The target is a bacterial HTH cro/C1-type domain-containing protein.

Target sequence: MPIDDLTALGQKMREARKGKSLTQQELSDLSHVSVKQIAKIEKGQMNPSFLILKALAKVLPISLDSLINPDVSPEDEGAGQMKMLYCSCPSEMRETLLHHTQETMKELTELSEKFETN

Starting antibody Fv, numbered sequentially along each chain: VH: EVQLLESGGGLVQPGGSLRLSCAASGFTSDDLTDSWVRQAPGKGLEWVSSIDYDGSFIYYADSVKGRFTISRDNSKNTLYLQMNSLRAEDTAVYYCARIDISDKPDGGDMNVWGQGTTVTVSS VL: QAVLTQPASLSASPGASASLTCTLRSGINVGEYQIYWYQQKPGSPPQYLLRYLSDSIKQQGSGVPSRFSGSKDASANAGILLISGLQSEDEADYYCMIIYNEKWVFGGGTKLTVL

Predicted starting complex, target first:
């Protein structure tokens, strides 16, 4: 990865850790990633493996999508509300909820395309 | 020991501008987040804005976005809040506050507040 | 709906215990957030008391007596500030705070009266 990508990843991880109010040692204890590795990653001095990123993502709300696609907006309150609705739905009905949401998005997309051509 | 001292408050007319400063003394670290938090008379605490140590992450409350600008000068260990287009509802005591979440044997979590500076927006 | 809800007031006798609650909005799991607690006396800035994520991840503020402690009630989706051995100087406003979506979110505060 380019040096700029490792710096961006490190900054995002550090921000996420501070957002959870965890010290590097506390993050190390929860994630089982060594404190030395966490420090290097946050400084952009290490390209972490997928398994290290996975271990850290189990503890931190890291948005890897924003690193890969910088033009995509970060998670917002609406995304959290959608998660809340899904998680509060009985488990046997969640697939139905997803289906209705997908159908709604399809309908909105079709409407948007009609207005653009008109 | 970290100490924070705000200045720059005063009386201003609606639509006016003020610049608040927060001078910090004592320890600093890369893990600090500095914030402005305000408290209207007789009301609770309302977060206004935050900035991290190197300025890579800056956040604003919706009520002030576009009107207020947070910044810092690390060479002076000073936090700033530029407030433009002031409204009556911006009247409050403005505190600077620091959270420093770092691994320190004797310090641990540094969570300190200044004394506050009063901003009054009135005709 | 507010992100954090605190009762407006609470009264307790000297020497007793007070349990101050900070309830998170439905859909925000209290187990995932560090709960910060602050004390504010009239005419003074807020003072940091403690933060609590879990029994293994917590911190007491410098100089804060051990009779102040944090916990969580998962079934109520709430953070708890317990003050034991209440003293007259504990009469103050108490605020909880979480960092939610990178923003500081305060509860409305609880006025604790010691009678």
């Amino acid at each position: 990865m380019p040096i700029d990508d490792l710096t961006a990843l490190g900054q995002k991880m550090r921000e996420a850790r501070k957002g959870k109010s965890l010290t590097q040692q506390e993050l190390s204890d929860l994630s089982h990633v060594s404190v030395k590795q966490i420090a290097k990653i946050e400084k952009g001095q290490m390209n972490p493996s997928f398994l290290i990123l996975k271990a850290l993502a189990k503890v931190l709300p890291i948005s890897l999508d924003s690193l890969i696609n910088p033009d995509v907006s970060p998670e917002d309150e609406g995304a959290g509300q959608m998660k809340m609705l899904y998680c509060s739905c009985p488990s046997e009905m969640r697939e139905t909820l997803l289906h209705h949401t997908q159908e709604t998005m399809k309908e909105l997309t079709e409407l948007s395309e009609k207005f653009e051509t008109n | 020991e970290v100490q924070l001292l705000e200045s720059g408050g005063g009386l201003v007319q609606p639509g006016g501008s003020l610049r608040l400063s927060c001078a910090a003394s004592g320890f600093t670290s890369d893990d600090l987040t500095d914030s402005w938090v305000r408290q209207a008379p007789g009301k609770g605490l309302e977060w206004v804005s935050s900035i991290d140590y190197d300025g890579s992450f800056i956040y604003y409350a919706d009520s002030v976005k576009g009107r207020f600008t947070i910044s810092r000068d690390n060479s002076k260990n000073t936090l700033y809040l530029q407030m433009n287009s002031l409204r009556a509802e911006d009247t409050a005591v403005y505190y600077c506050a620091r959270i420093d979440i770092s691994d320190k044997p004797d310090g641990g979590d540094m969570n300190v507040w200044g004394q506050g500076t009063t901003v009054t927006v009135s005709s | 709906q507010a992100v954090l809800t605190q009762p407006a007031s609470l009264s307790a006798s000297p020497g007793a215990s007070a349990s101050l609650t900070c309830t998170l909005r439905s859909g925000i799991n209290v187990g995932e957030y560090q709960i910060y607690w602050y004390q504010q006396k009239p005419g003074s800035p807020p003072q940091y008391l403690l933060r609590y994520l879990s029994d293994s991840i917590k911190q007491q503020g410098s100089g804060v007596p051990s009779r102040f402690s944090g916990s969580k009630d998962a079934s109520a989706n709430a953070g708890i500030l317990l003050i034991s051995g209440l003293q007259s100087e504990d009469e103050a406003d108490y605020y909880c705070m979480i960092i939610y979506n990178e923003k500081w979110v305060f509860g409305g505060g609880t006025k604790l009266t010691v009678l």

All structures and binding outcomes here are computed predictions, not measurements.

The first design makes heavy-chain I101F in CDR-H3, where isoleucine rests against target Lys18, Ser21, Leu22 and Thr23. Its predicted affinity exceeds that of the start, making it the working design. Phenylalanine covers just Lys18 and Ser21, and heavy-chain Asp31 gains a salt bridge to that lysine. A flat ring may suit the lysine's long hydrocarbon stem.

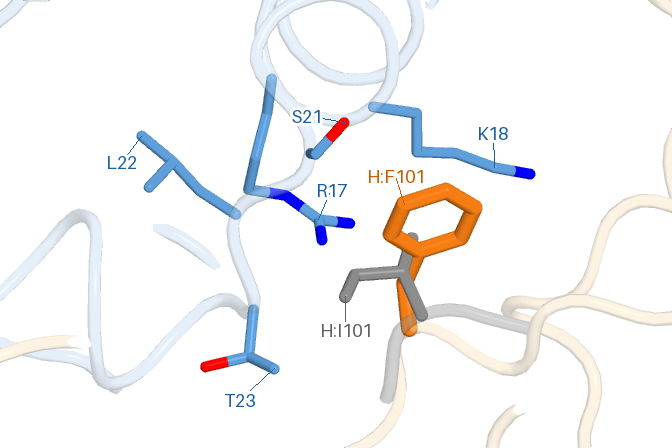
Heavy-chain I101F (old side chain gray, new orange) is shown with target Arg17, Lys18, Ser21, Leu22 and Thr23 (blue). Here and below, any dashes link polar atoms that lie close in one sampled model; the discussion ignores those that don't recur across predictions.

The next design combines heavy-chain F57K, Y59K, S102T and D103T. In CDR-H2, Phe57 contacts target Gln11 and Glu15, and Tyr59 hydrogen-bonds to that glutamate. In CDR-H3, Ser102 grazes target Thr23, while Asp103 hydrogen-bonds to Thr23 and the target's Gln25 backbone. For this binder, the set is predicted to hinder binding and is dropped. Lys57 forms a salt bridge with Glu15, but the other replacements make no lasting contact. The ion pair apparently cannot repay the losses.

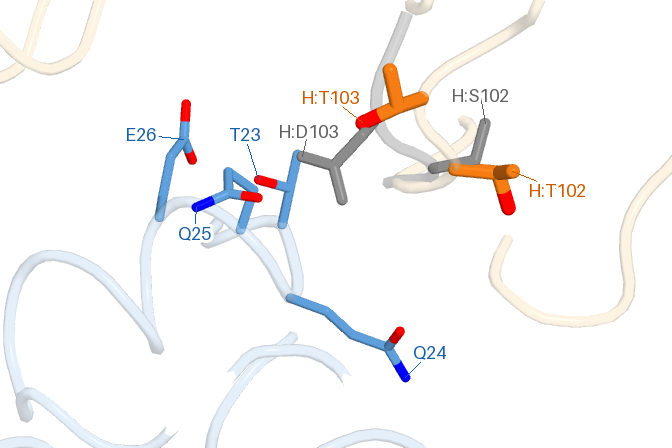
Heavy-chain D103T and S102T are shown with target Thr23 through Glu26.

Light-chain E32W replaces a CDR-L1 glutamate that only brushes target Lys20. With this mutation, predicted binding weakens, so glutamate stays. Tryptophan makes the same marginal contact, leaving the loss unexplained.

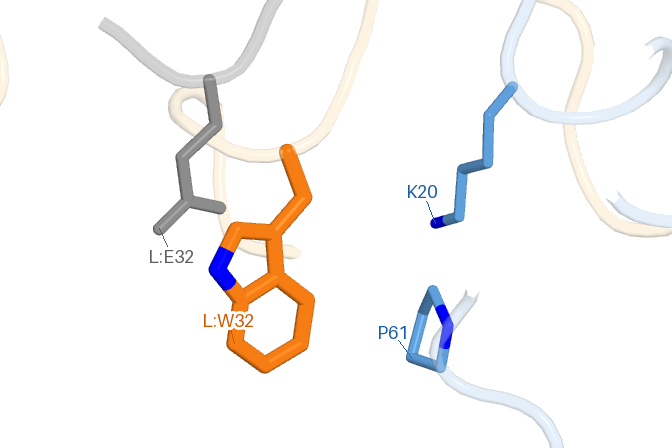
Light-chain E32W is shown with target Lys20 and Pro61.

Light-chain R51Y changes a framework arginine that forms a salt bridge with target Glu26. Judged against the working design, the variant's modelled hold is far looser, and arginine is retained. No reliable bound structure emerges. Tyrosine cannot supply the positive charge, which probably accounts for the loss.

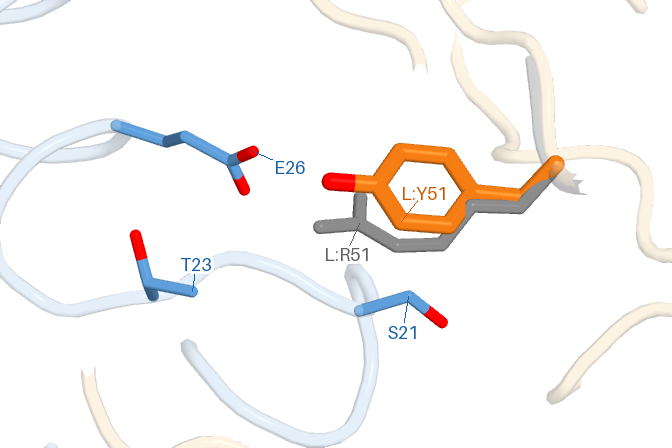
Light-chain R51Y is laid onto the earlier pose beside target Ser21, Thr23 and Glu26.

Heavy-chain D31E comes with light-chain L53V. The CDR-H1 aspartate pairs with target Arg17 and Lys18, and the CDR-L2 leucine skims target Leu22. The computed affinity trails that of the working design by a wide margin, and neither mutation is kept. The variant cannot be placed reliably on the target, and either change could be responsible.

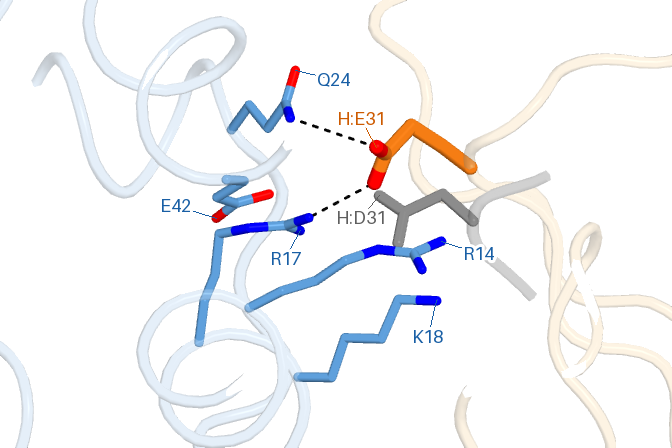
Heavy-chain D31E is shown with target Arg14, Arg17, Lys18, Gln24 and Glu42.

Light-chain I99M alters a CDR-L3 residue in faint contact with target Lys18, Gly19 and Ser21. The mutation is predicted to be roughly binding-neutral and is set aside. Methionine settles against Gly19 as the binder shifts. Heavy-chain Asp100 gains a salt bridge to target Lys18 while heavy-chain Asp31 loses its bridges, so the changes may cancel.

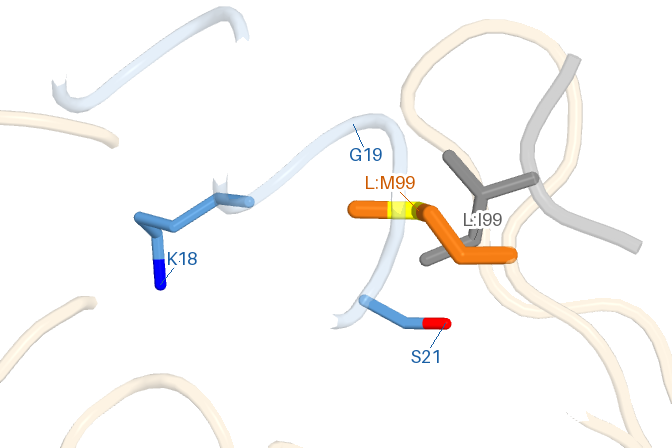
Light-chain I99M is shown with target Lys18, Gly19 and Ser21.

Heavy-chain L32I is paired with light-chain Q34V. The CDR-H1 leucine hydrogen-bonds through its backbone to target Lys18, while the CDR-L1 glutamine lies against target Ser21 and bonds to its backbone. With these mutations, predicted binding improves greatly, giving a new working design. Isoleucine keeps the backbone bond. Valine still meets Ser21, whose backbone now bonds to light-chain Arg51 instead. The shorter side chain may make room for that arginine, although neither mutation is tested alone.

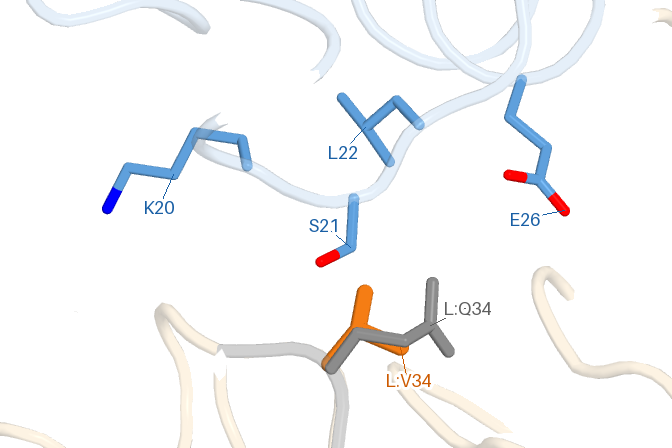
Light-chain Q34V is shown with target Lys20, Ser21, Leu22 and Glu26.

Heavy-chain D54E and D103I follow. Asp54 in CDR-H2 has no stable contact, whereas Asp103 hydrogen-bonds to target Thr23 and Gln25. Against the working design, the expected hold is neither clearly firmer nor looser, so both aspartates stay. Glu54 just reaches target Arg14, and Ile103 only grazes Thr23. The lost hydrogen bonds may be worth little, or a new salt bridge from heavy-chain Asp30 to target Arg14 may compensate.

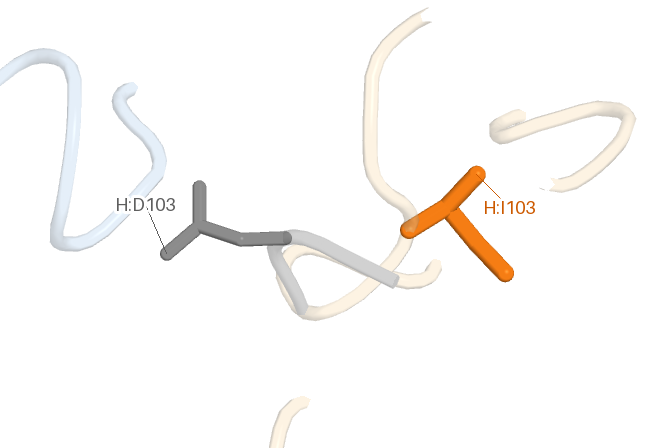
Heavy-chain D103I is shown with the old binder laid onto the new pose and no target residue near enough to draw.

Heavy-chain F57V removes the ring lying against target Gln11 and Glu15. The predicted affinity about equals that of the working design, which stands. Valine keeps only the Glu15 contact, suggesting that the ring is dispensable.

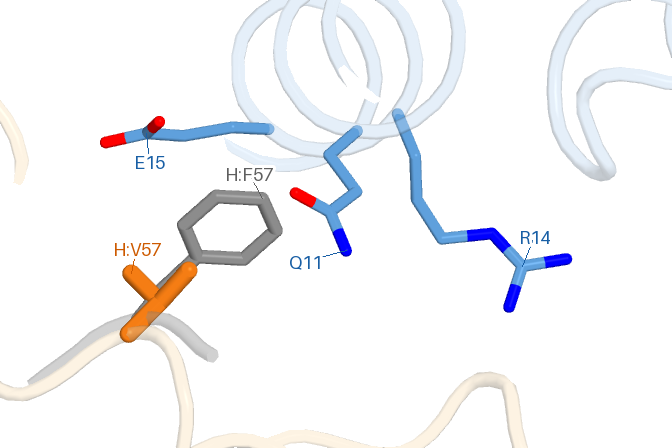
Heavy-chain F57V is shown with target Gln11, Arg14 and Glu15.

Another design joins heavy-chain I32Q, D52S and G107E with light-chain S54L. Ile32 bonds through its backbone to target Lys18, which Asp52 in CDR-H2 brushes. Gly107 in CDR-H3 and Ser54 in CDR-L2 lack stable contacts. The combination is computed to be about binding-neutral and is not adopted. Gln32 preserves the bond, as expected of a backbone interaction. Ser52 skims target Glu15 and Lys18, Leu54 skims target Leu30, and Glu107 finds no partner, so these side chains probably contribute little.

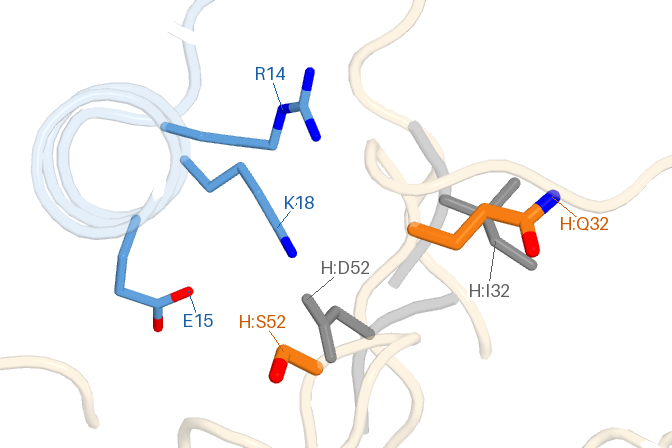
Heavy-chain I32Q and D52S are shown with target Arg14, Glu15 and Lys18.

Heavy-chain D31A and D52S are next combined with light-chain V34T and E102Y. Asp31 pairs with target Arg17 and Lys18, Asp52 brushes that lysine, and Val34 contacts target Ser21. Glu102 in CDR-L3 sits near the like-charged target Glu15. With this set, modelled binding improves, and it becomes the working design.

Tyr102 lies along the target helix at Glu15, Ala16 and Gly19, and Thr34 keeps the Ser21 contact. Ala31 and Ser52 touch the target only lightly, while heavy-chain Asp30 gains a salt bridge to target Arg14. Exchanging charge repulsion for aromatic packing plausibly helps, but no single mutation can be credited.

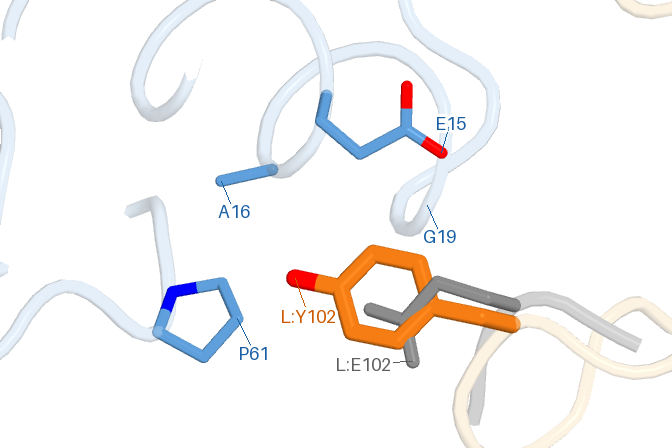
Light-chain E102Y is shown with target Glu15, Ala16, Gly19 and Pro61.

Heavy-chain S56D changes a CDR-H2 serine that scarcely reaches target Gln11. Judged against the working design, the predicted hold is about as firm, and serine stays. Asp56 hydrogen-bonds to Gln11, but heavy-chain Asp54 stops doing so, apparently trading one bond for another.

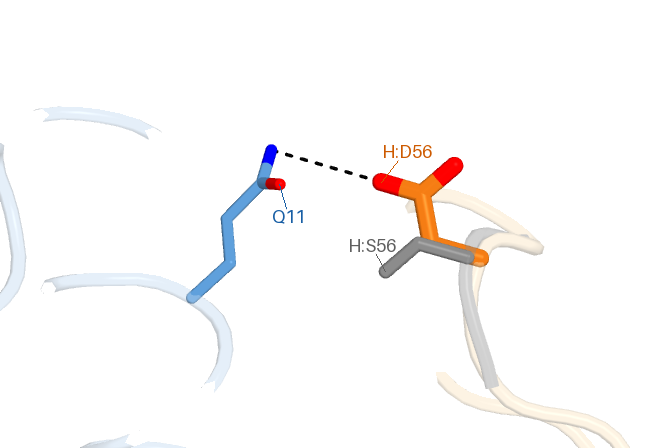
Heavy-chain S56D is shown with target Gln11.

Heavy-chain F101N accompanies light-chain L53I. Phe101 covers target Lys18 and Ser21 and bonds through its backbone to target Arg17, while Leu53 grazes target Leu22. The predicted affinity falls far below that of the working design, and the pair is discarded. No dependable complex is available to inspect. Losing the ring is a plausible cause, though both designs that alter Leu53 fare badly, so that residue may matter too.

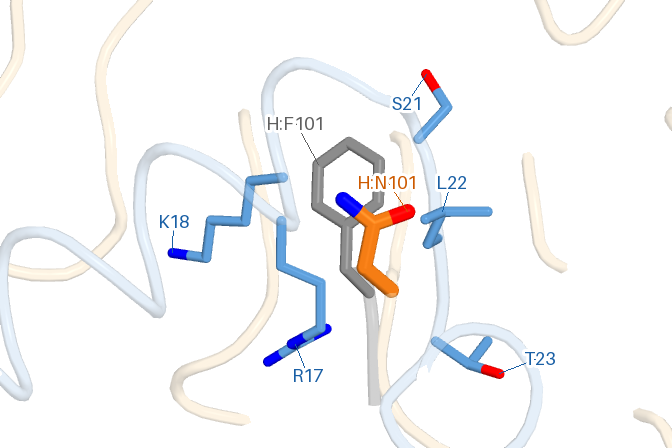
Heavy-chain F101N is shown with target Arg17, Lys18, Ser21, Leu22 and Thr23.

Light-chain Y36R replaces a CDR-L1 tyrosine that presses against target Ser21 and hydrogen-bonds to it. For this binder, the mutation is predicted to hinder binding severely, so tyrosine remains. Arginine keeps a hydrogen bond but loses the packing, and light-chain Ile57 loses contact with target Leu22. The ring's fit seems to matter beyond the bond itself.

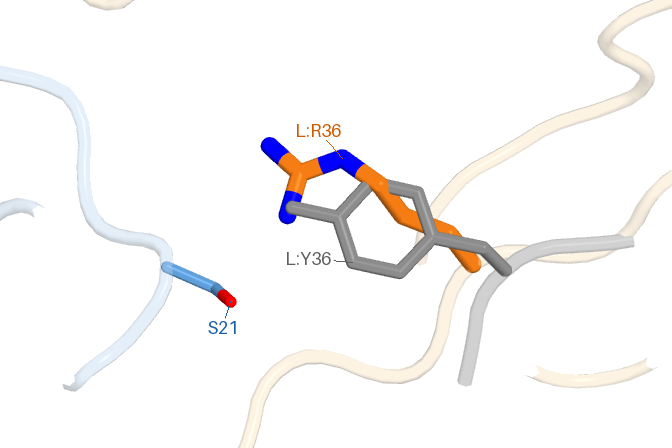
Light-chain Y36R is shown with target Ser21.

The best design carries heavy-chain D31A, L32I, D52S and I101F with light-chain Q34T and E102Y. It is predicted to bind far better than the start, with a confidently modelled interface.

Final sequence: VH: EVQLLESGGGLVQPGGSLRLSCAASGFTSDAITDSWVRQAPGKGLEWVSSISYDGSFIYYADSVKGRFTISRDNSKNTLYLQMNSLRAEDTAVYYCARIDFSDKPDGGDMNVWGQGTTVTVSS VL: QAVLTQPASLSASPGASASLTCTLRSGINVGEYTIYWYQQKPGSPPQYLLRYLSDSIKQQGSGVPSRFSGSKDASANAGILLISGLQSEDEADYYCMIIYNYKWVFGGGTKLTVL

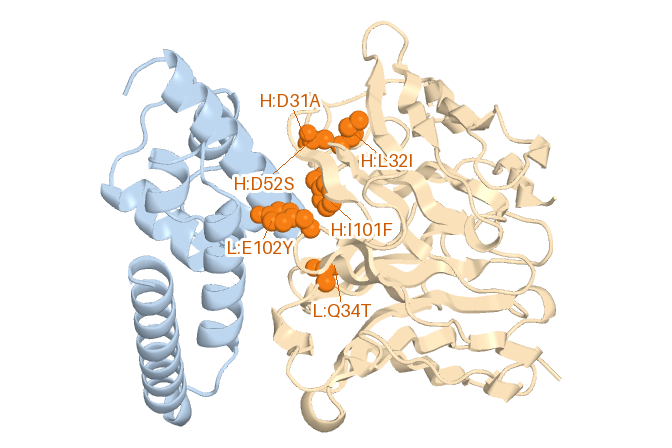
The final complex shows the target in pale blue, the binder in pale orange and side chains that differ from the start as orange spheres.

The predictions favor a binder that fits closely around target Lys18 and Ser21, with aromatic rings at heavy-chain 101 and light-chain 36, and arginine at light-chain 51 to pair with target Glu26. The better designs also have a small branched residue at light-chain 34, and the best has tyrosine at light-chain 102 beside target Glu15, although this evidence comes from combined mutations. Heavy-chain Tyr59 may be worth keeping for its bond to that glutamate, while heavy-chain 56, 57 and 103 tolerate some change.

The predictions disfavor removing the light-chain arginine's charge, replacing the central rings with polar side chains, or placing tryptophan at light-chain 32. They also suggest caution with glutamate at heavy-chain 31 and with changes to light-chain Leu53.